# Editing a minibinder against ribonuclease VapC

Our target is ribonuclease VapC from Alphaproteobacteria, possibly a single domain of it: MIVLDTSTLVAVLRDEPEAGRLRAAMNEAPLTMISAVNDFEARLLLRGRFGPGMVTRLDQFLDGLGTLVVPFNRHQGHLALQAFERFGKGQGHPAQLNMADCCAYALARARGLPLLFKGDDFARTDIPAVPY

We start from this 81-residue minibinder: PPSILSPEESQELYEKIMPRVRAKLADYYERLAESGILSPADAAEEFEEAVDLAAGKEHRLRVAAVDRAHREGRPYGELLQ

Structure prediction before any mutation:
């Protein structure tokens, strides 16, 4: 079981250089999860940058992958605030997590699962990473 | 259509693969309930959804393997190895 960050979905749907390795990691896991907040974030980013057809492709991709969309609850909100205080933008830490990053972190922490992400921000935190 | 699993492929999925996946998911959701992350009722509900999602995913991965074997002219058994 693994948690997906928004960055991985964007990379796959845009066929970035990492897409093949990211798809392999997602397929290897018996179950993939995403926070409802990051699901919404991914839809906004893809719609705004590439149009509603890319949102339809995200729907098809997540349905095909069988991704569990996890509601954001108060426990996760508490963990997300702790993550922001430690790693958030403007908090003096190089990770510079935004609000949505903190929600992905919170789900992974709440569920005791590694996070699949692209880039350096989460790598500068204490969250266990899915290798790819 | 080649996207439909044969009786043998369906039997392998349900007899050899899915029991292990289900057992792993069951152990995981038991731990979530025991730790208080999910209530026992919420853990049971999410567990059944997770099993359905995992089964659907495994089915689609095997269908894709069959389709690839057909396009490449290889027997499906070579792709299982």
């Amino acid at each position: 079981m693994i948690v997906l960050d928004t960055s991985t979905l964007v990379a796959v749907l845009r066929d970035e250089p990492e897409a093949g390795r990211l798809r392999a990691a997602m397929n290897e896991a018996p179950l993939t999860m995403i926070s409802a907040v990051n699901d919404f974030e991914a839809r906004l980013l893809l719609r705004g940058r590439f149009g509603p057809g890319m949102v339809t492709r995200l729907d098809q991709f997540l349905d095909g992958l069988g991704t569990l969309v996890v509601p954001f609850n108060r426990h996760q909100g508490h963990l997300a605030l702790q993550a922001f205080e430690r790693f958030g933008k403007g908090q003096g830490h190089p990770a510079q997590l935004n609000m949505a990053d903190c929600c992905a972190y919170a789900l992974a922490r709440a569920r005791g699962l590694p996070l699949l992400f692209k880039g350096d921000d989460f790598a500068r935190t204490d969250i266990p990473a899915v290798p790819y | 259509p080649p996207s439909i699993l044969s009786p043998e492929e369906s039997q392998e999925l349900y007899e050899k693969i899915m029991p292990r996946v289900r057992a792993k998911l069951a152990d995981y959701y038991e731990r979530l309930a025991e730790s208080g992350i999910l209530s026992p009722a919420d853990a049971a509900e999410e567990f059944e959804e997770a099993v359905d999602l995992a089964a659907g995913k495994e089915h689609r991965l095997r269908v894709a393997a069959v389709d690839r074997a057909h396009r490449e002219g290889r027997p499906y058994g070579e792709l299982l190895q």

The site includes the target's strand residues Leu31, Met33 and Leu68, with Met1 and Arg111 toward one side and Asn27 and Gly64 toward the other. Two binder helices cover it, and the binder's Glu46 forms a salt bridge with Arg111.

Every structure and verdict here is a computer prediction, with no experiment behind it. We compare each candidate with the best design so far, the reference.

## Lysine 57 to threonine

We begin in the binder's second helix. Lys57 hydrogen-bonds to the target backbone at Met26, Asn27 and Ala29, and rests against Asn27 and Leu65. Threonine brings a large predicted loss. It only grazes Leu65, the binder shifts, and neighboring contacts disappear. It is probably too short to reach that backbone.

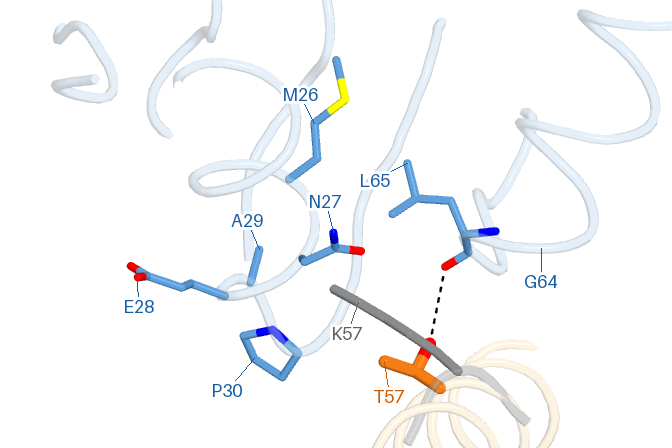
Lysine 57 (gray) to threonine (orange), with target residues in blue, including Met26, Asn27 and Ala29. Here and below, any dashes link polar atoms that lie close in one sampled model; the text goes by what most predictions agree on, which may be fewer bonds.

## Lysine 57 to glutamate

Glutamate offers the same backbone groups a longer side chain, with the charge reversed. This candidate is far inferior by the score and finds no reliable placement. A carboxylate cannot donate hydrogen bonds to carbonyl oxygens, and likely repels them.

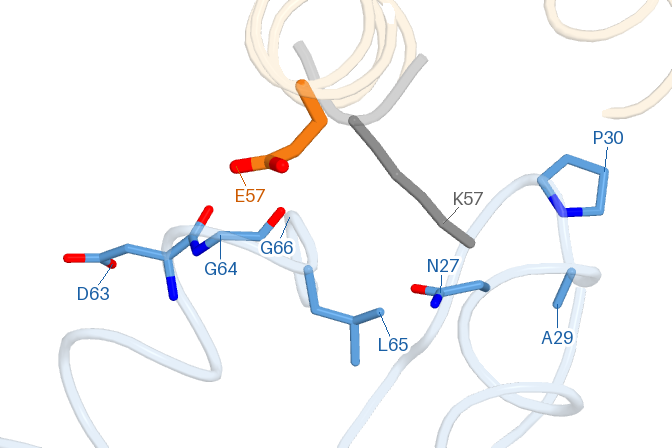
Lysine 57 to glutamate, overlaid on the earlier pose near target Asn27 and Ala29.

## Alanine 54 to phenylalanine

The binder's Ala54, also in the second helix, just brushes the target's Pro30. The edit is computed to be strongly unfavorable. The ring meets Pro30 and Leu31, but Lys57 loses its bond to Asn27, and other packing loosens. The added bulk may prop the surfaces apart.

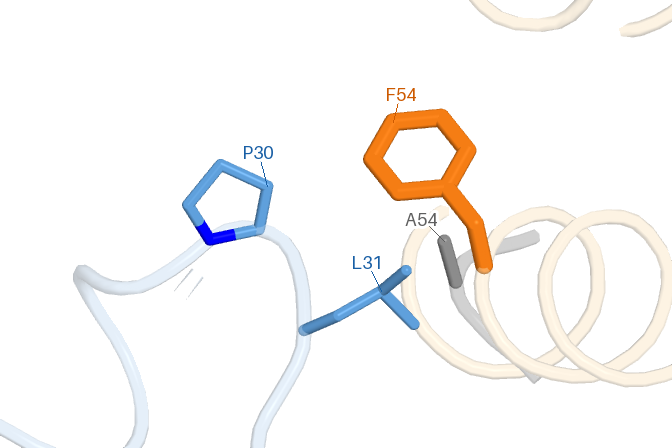
Alanine 54 to phenylalanine beside target Pro30 and Leu31.

## Tyrosine 28 to tryptophan, alanine 50 to methionine

In the binder's first helix, Tyr28 lies against the target's Met1 and Leu113 and hydrogen-bonds to the Arg111 backbone. Across in the second, Ala50 touches Leu31. The pair badly underperforms in silico, leaving the binding mode uncertain. Either larger side chain could crowd the interface.

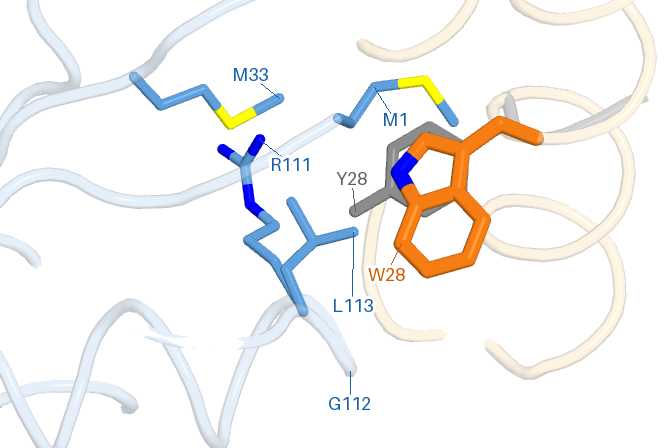
Tyrosine 28 to tryptophan, overlaid on the earlier pose near target Met1, Arg111 and Leu113.

## Tyrosine 29 to leucine, lysine 57 to isoleucine

The binder's Tyr29 skims the target's Leu31, Met33 and Leu68, while Lys57 holds the backbone around Asn27. We see a large predicted loss, with no dependable pose. Removing lysine's amine could be enough to explain it, so we learn little about leucine.

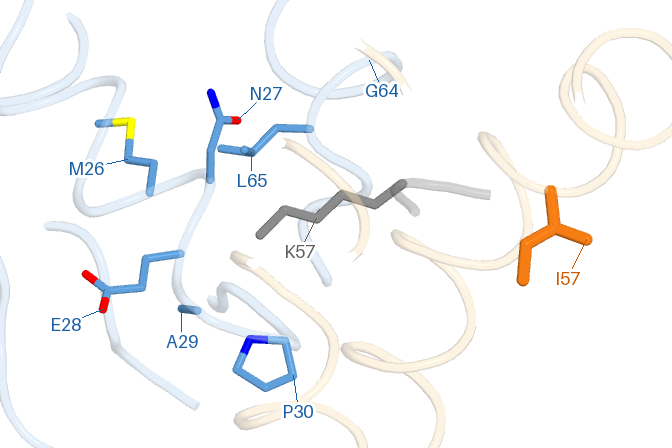
Lysine 57 to isoleucine, overlaid on the earlier pose near target Met26, Asn27 and Ala29.

## Alanine 50 to proline

Here we edit only the binder's Ala50, which sits against target Leu31. The result is computed to be highly unfavorable, and the complex is poorly defined. Proline lacks the backbone hydrogen a helix needs and may distort this one.

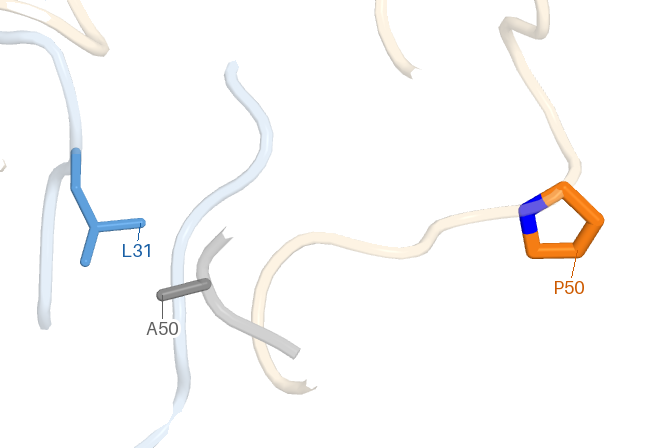
Alanine 50 to proline, overlaid on the earlier pose beside target Leu31.

## Tyrosine 29 to methionine, arginine 60 to lysine

Tyr29 lightly touches the target's strands, and the binder's Arg60, in the second helix, hydrogen-bonds to the backbone of Asp63 and Gly64. By the score, this candidate is far inferior, and it has no trustworthy pose. Lysine keeps the charge but lacks arginine's broad hydrogen-bonding tip, though losing the ring at 29 could also matter.

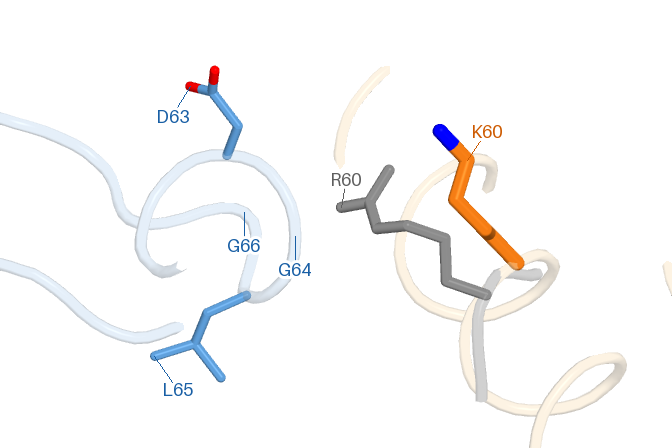
Arginine 60 to lysine, overlaid on the earlier pose near target Asp63 and Gly64.

## Leucine 25 to alanine, glutamate 49 to arginine

The binder's Leu25, in the first helix, contacts the target's Met1 and Leu31. Its Glu49, in the second, leans on Leu68. Together the edits give a predicted gain, and we carry both into a new reference.

Ala25 makes no lasting contact, while Arg49 still leans on Leu68. The binder's Tyr28 now packs against Arg111 and its Ile37 against Ala110, although Ala50 leaves Leu31, Lys57 leaves Leu65, and Arg60 releases Asp63. Perhaps the binder settles better toward Arg111, but we cannot credit either edit alone.

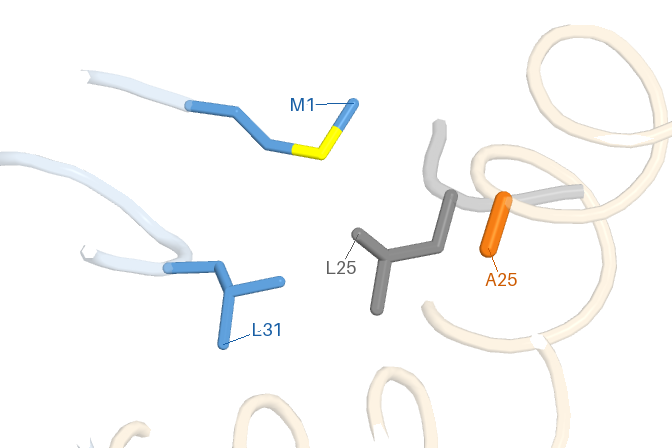
Leucine 25 to alanine beside target Met1 and Leu31.

## Leucine 32 to glutamate

The binder's Leu32, in the first helix, packs against target Arg111. Would an opposite charge suit that arginine? The candidate underperforms in silico by a wide margin. Glu32 hardly reaches Ala110 or Arg111, and Tyr28 loses its packing on Arg111. This spot apparently prefers nonpolar contact with the arginine.

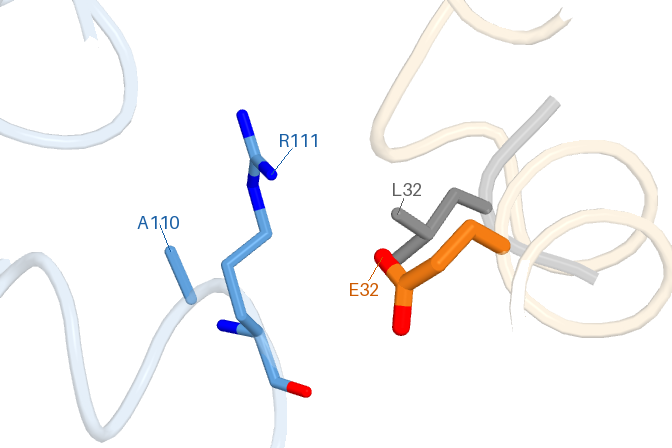
Leucine 32 to glutamate beside target Ala110 and Arg111.

## Tyrosine 28 to aspartate, lysine 57 to leucine

The binder's Tyr28 contacts Met1, Arg111 and Leu113, and Lys57 bonds to the backbone around Asn27. The predicted loss is large, and no clear pose emerges. Both side chains give up their hydrogen-bond donors, plausibly loosening both ends of the interface.

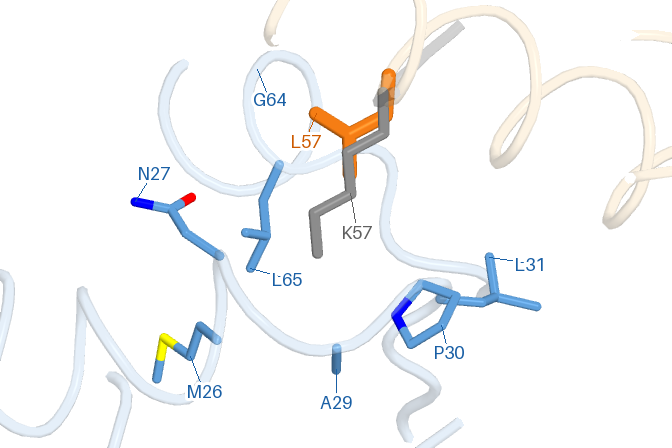
Lysine 57 to leucine, overlaid on the earlier pose near target Met26, Asn27 and Ala29.

## Tyrosine 28 to isoleucine, leucine 53 to threonine

Tyr28 bonds to the target's Arg111 backbone, while the binder's Leu53, in the second helix, covers Leu31, Gly66 and Leu68. This combination is computed to be very unfavorable, and its placement is unresolved. The missing tyrosine, the reduced nonpolar cover, or both may be responsible.

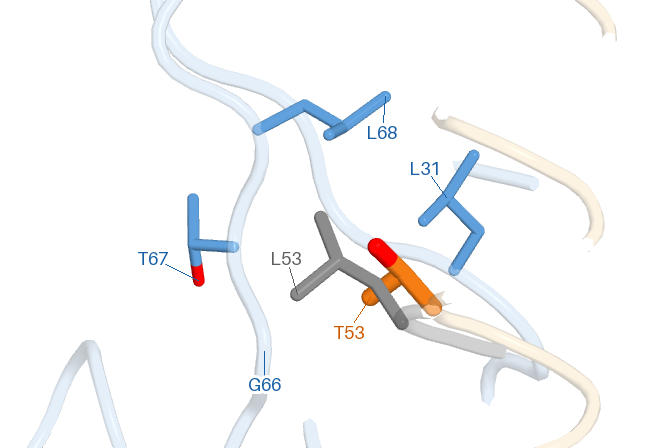
Leucine 53 to threonine near target Leu31, Gly66 and Leu68.

## Alanine 54 to proline

The binder's Ala54 now faintly touches target Pro30 and Leu31. Proline is much inferior by the score. It meets Gly66 in a shifted pose, where new contacts form around Pro30 and Leu31, but Leu32 leaves Arg111 and Leu53 leaves Gly66. Taken with phenylalanine, this suggests the position needs a small residue that suits a helix.

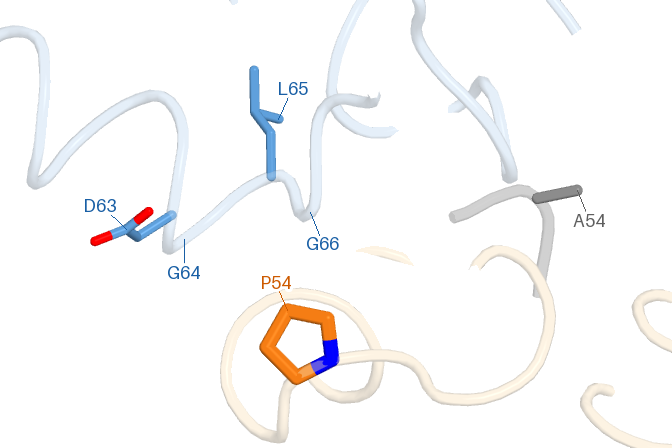
Alanine 54 to proline, with the old binder overlaid on the new pose, near target Gly64 and Gly66.

## Tyrosine 28 to histidine, isoleucine 37 to valine

Tyr28 packs against and bonds to target Arg111, and Ile37, in a binder loop, touches Ala110. The candidate underperforms in silico, though less severely than the other losses so far. His28 keeps tyrosine's packing partners but loses the hydrogen bond, and Val37 only brushes the target. Shorter reach at either position may outweigh contacts gained elsewhere, including Arg60's restored bond to Asp63.

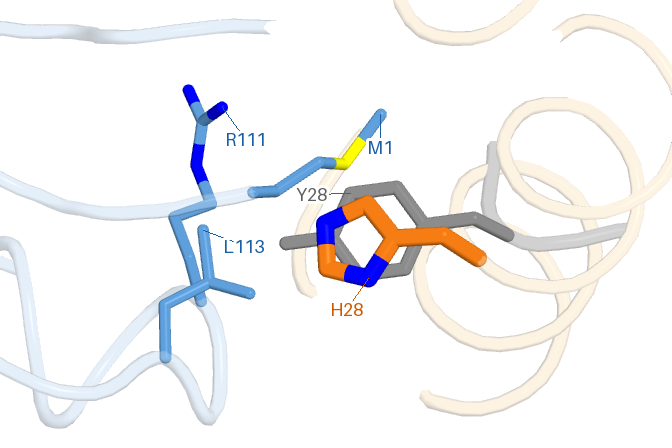
Tyrosine 28 to histidine beside target Met1, Arg111 and Leu113.

## Tyrosine 28 to arginine, lysine 57 to glutamine

These edits replace the binder's links to the target backbone at Arg111 and around Asn27. We get a steep predicted loss and no convincing pose. Both new residues can donate hydrogen bonds, so geometry or charge probably matters too.

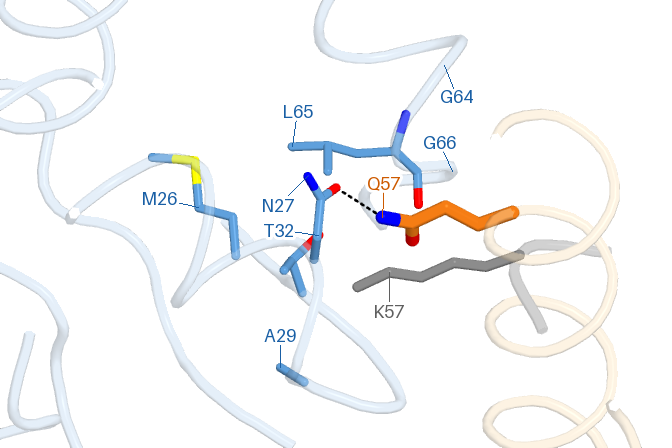
Lysine 57 to glutamine near target Met26, Asn27 and Ala29.

## Arginine 60 to tyrosine

In the reference, the binder's Arg60 hydrogen-bonds to the target's Gly64 backbone. Tyrosine is computed to be sharply unfavorable. It holds no stable contact, and Ile37 slips off Ala110. A rigid, neutral ring seems a poor substitute for arginine's flexible, charged reach.

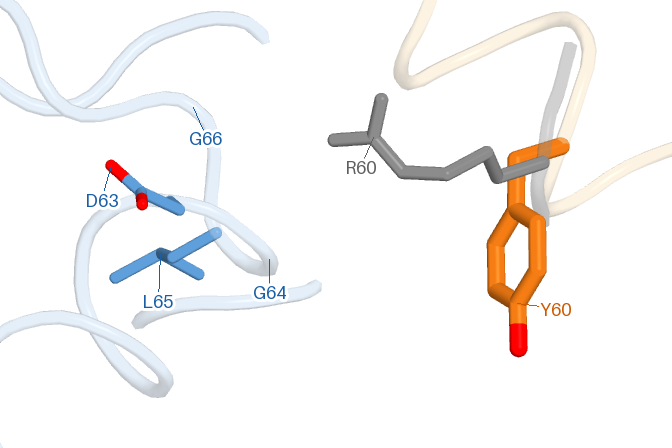
Arginine 60 to tyrosine near target Asp63 and Gly64.

## Tyrosine 29 to tryptophan

The binder's Tyr29, in the first helix, now only grazes the target's Met33, Leu68 and Arg111. Tryptophan outperforms it in silico and joins the reference. Trp29 packs against Met1, Leu31 and Met33, while binder residues Ile37 and Leu38 lose their contacts. The larger ring likely fills a nonpolar patch that tyrosine left loosely covered.

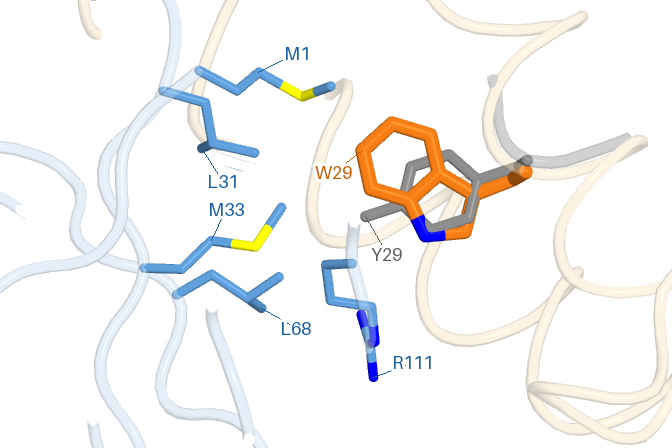
Tyrosine 29 to tryptophan beside target Met1, Leu31 and Met33.

## What this target wants

That candidate is our best overall. Carrying Ala25, Trp29 and Arg49, it is far superior to the start by the score, with a confidently predicted interface.

Here is its sequence: PPSILSPEESQELYEKIMPRVRAKAADYWERLAESGILSPADAAEEFERAVDLAAGKEHRLRVAAVDRAHREGRPYGELLQ

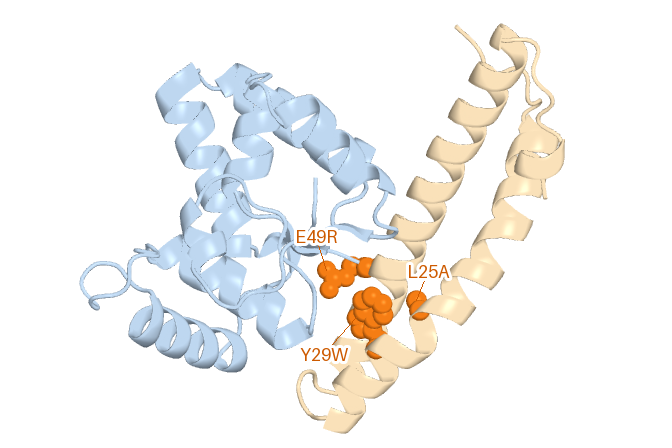
The final complex, with the target pale blue, the binder pale orange and the edited side chains as orange spheres.

The predictions favor long, positive hydrogen-bond donors facing the target's backbone: binder Lys57 at Met26, Asn27 and Ala29, and Arg60 at Gly64. They also favor nonpolar cover, with Trp29 over Met1, Leu31 and Met33, and Leu53 over Gly66 and Leu68.

Around the target's Arg111, the favored arrangement combines Tyr28's ring and hydrogen bond, Leu32's packing, and Glu46's salt bridge. Glu46 is never edited, and Tyr28 and Leu53 change only in paired edits, so their individual importance is less certain.

The predictions argue against proline at binder positions 50 or 54, a bulky ring at 54, glutamate at 32, and short, acidic or aromatic substitutes like those tried for Lys57 and Arg60.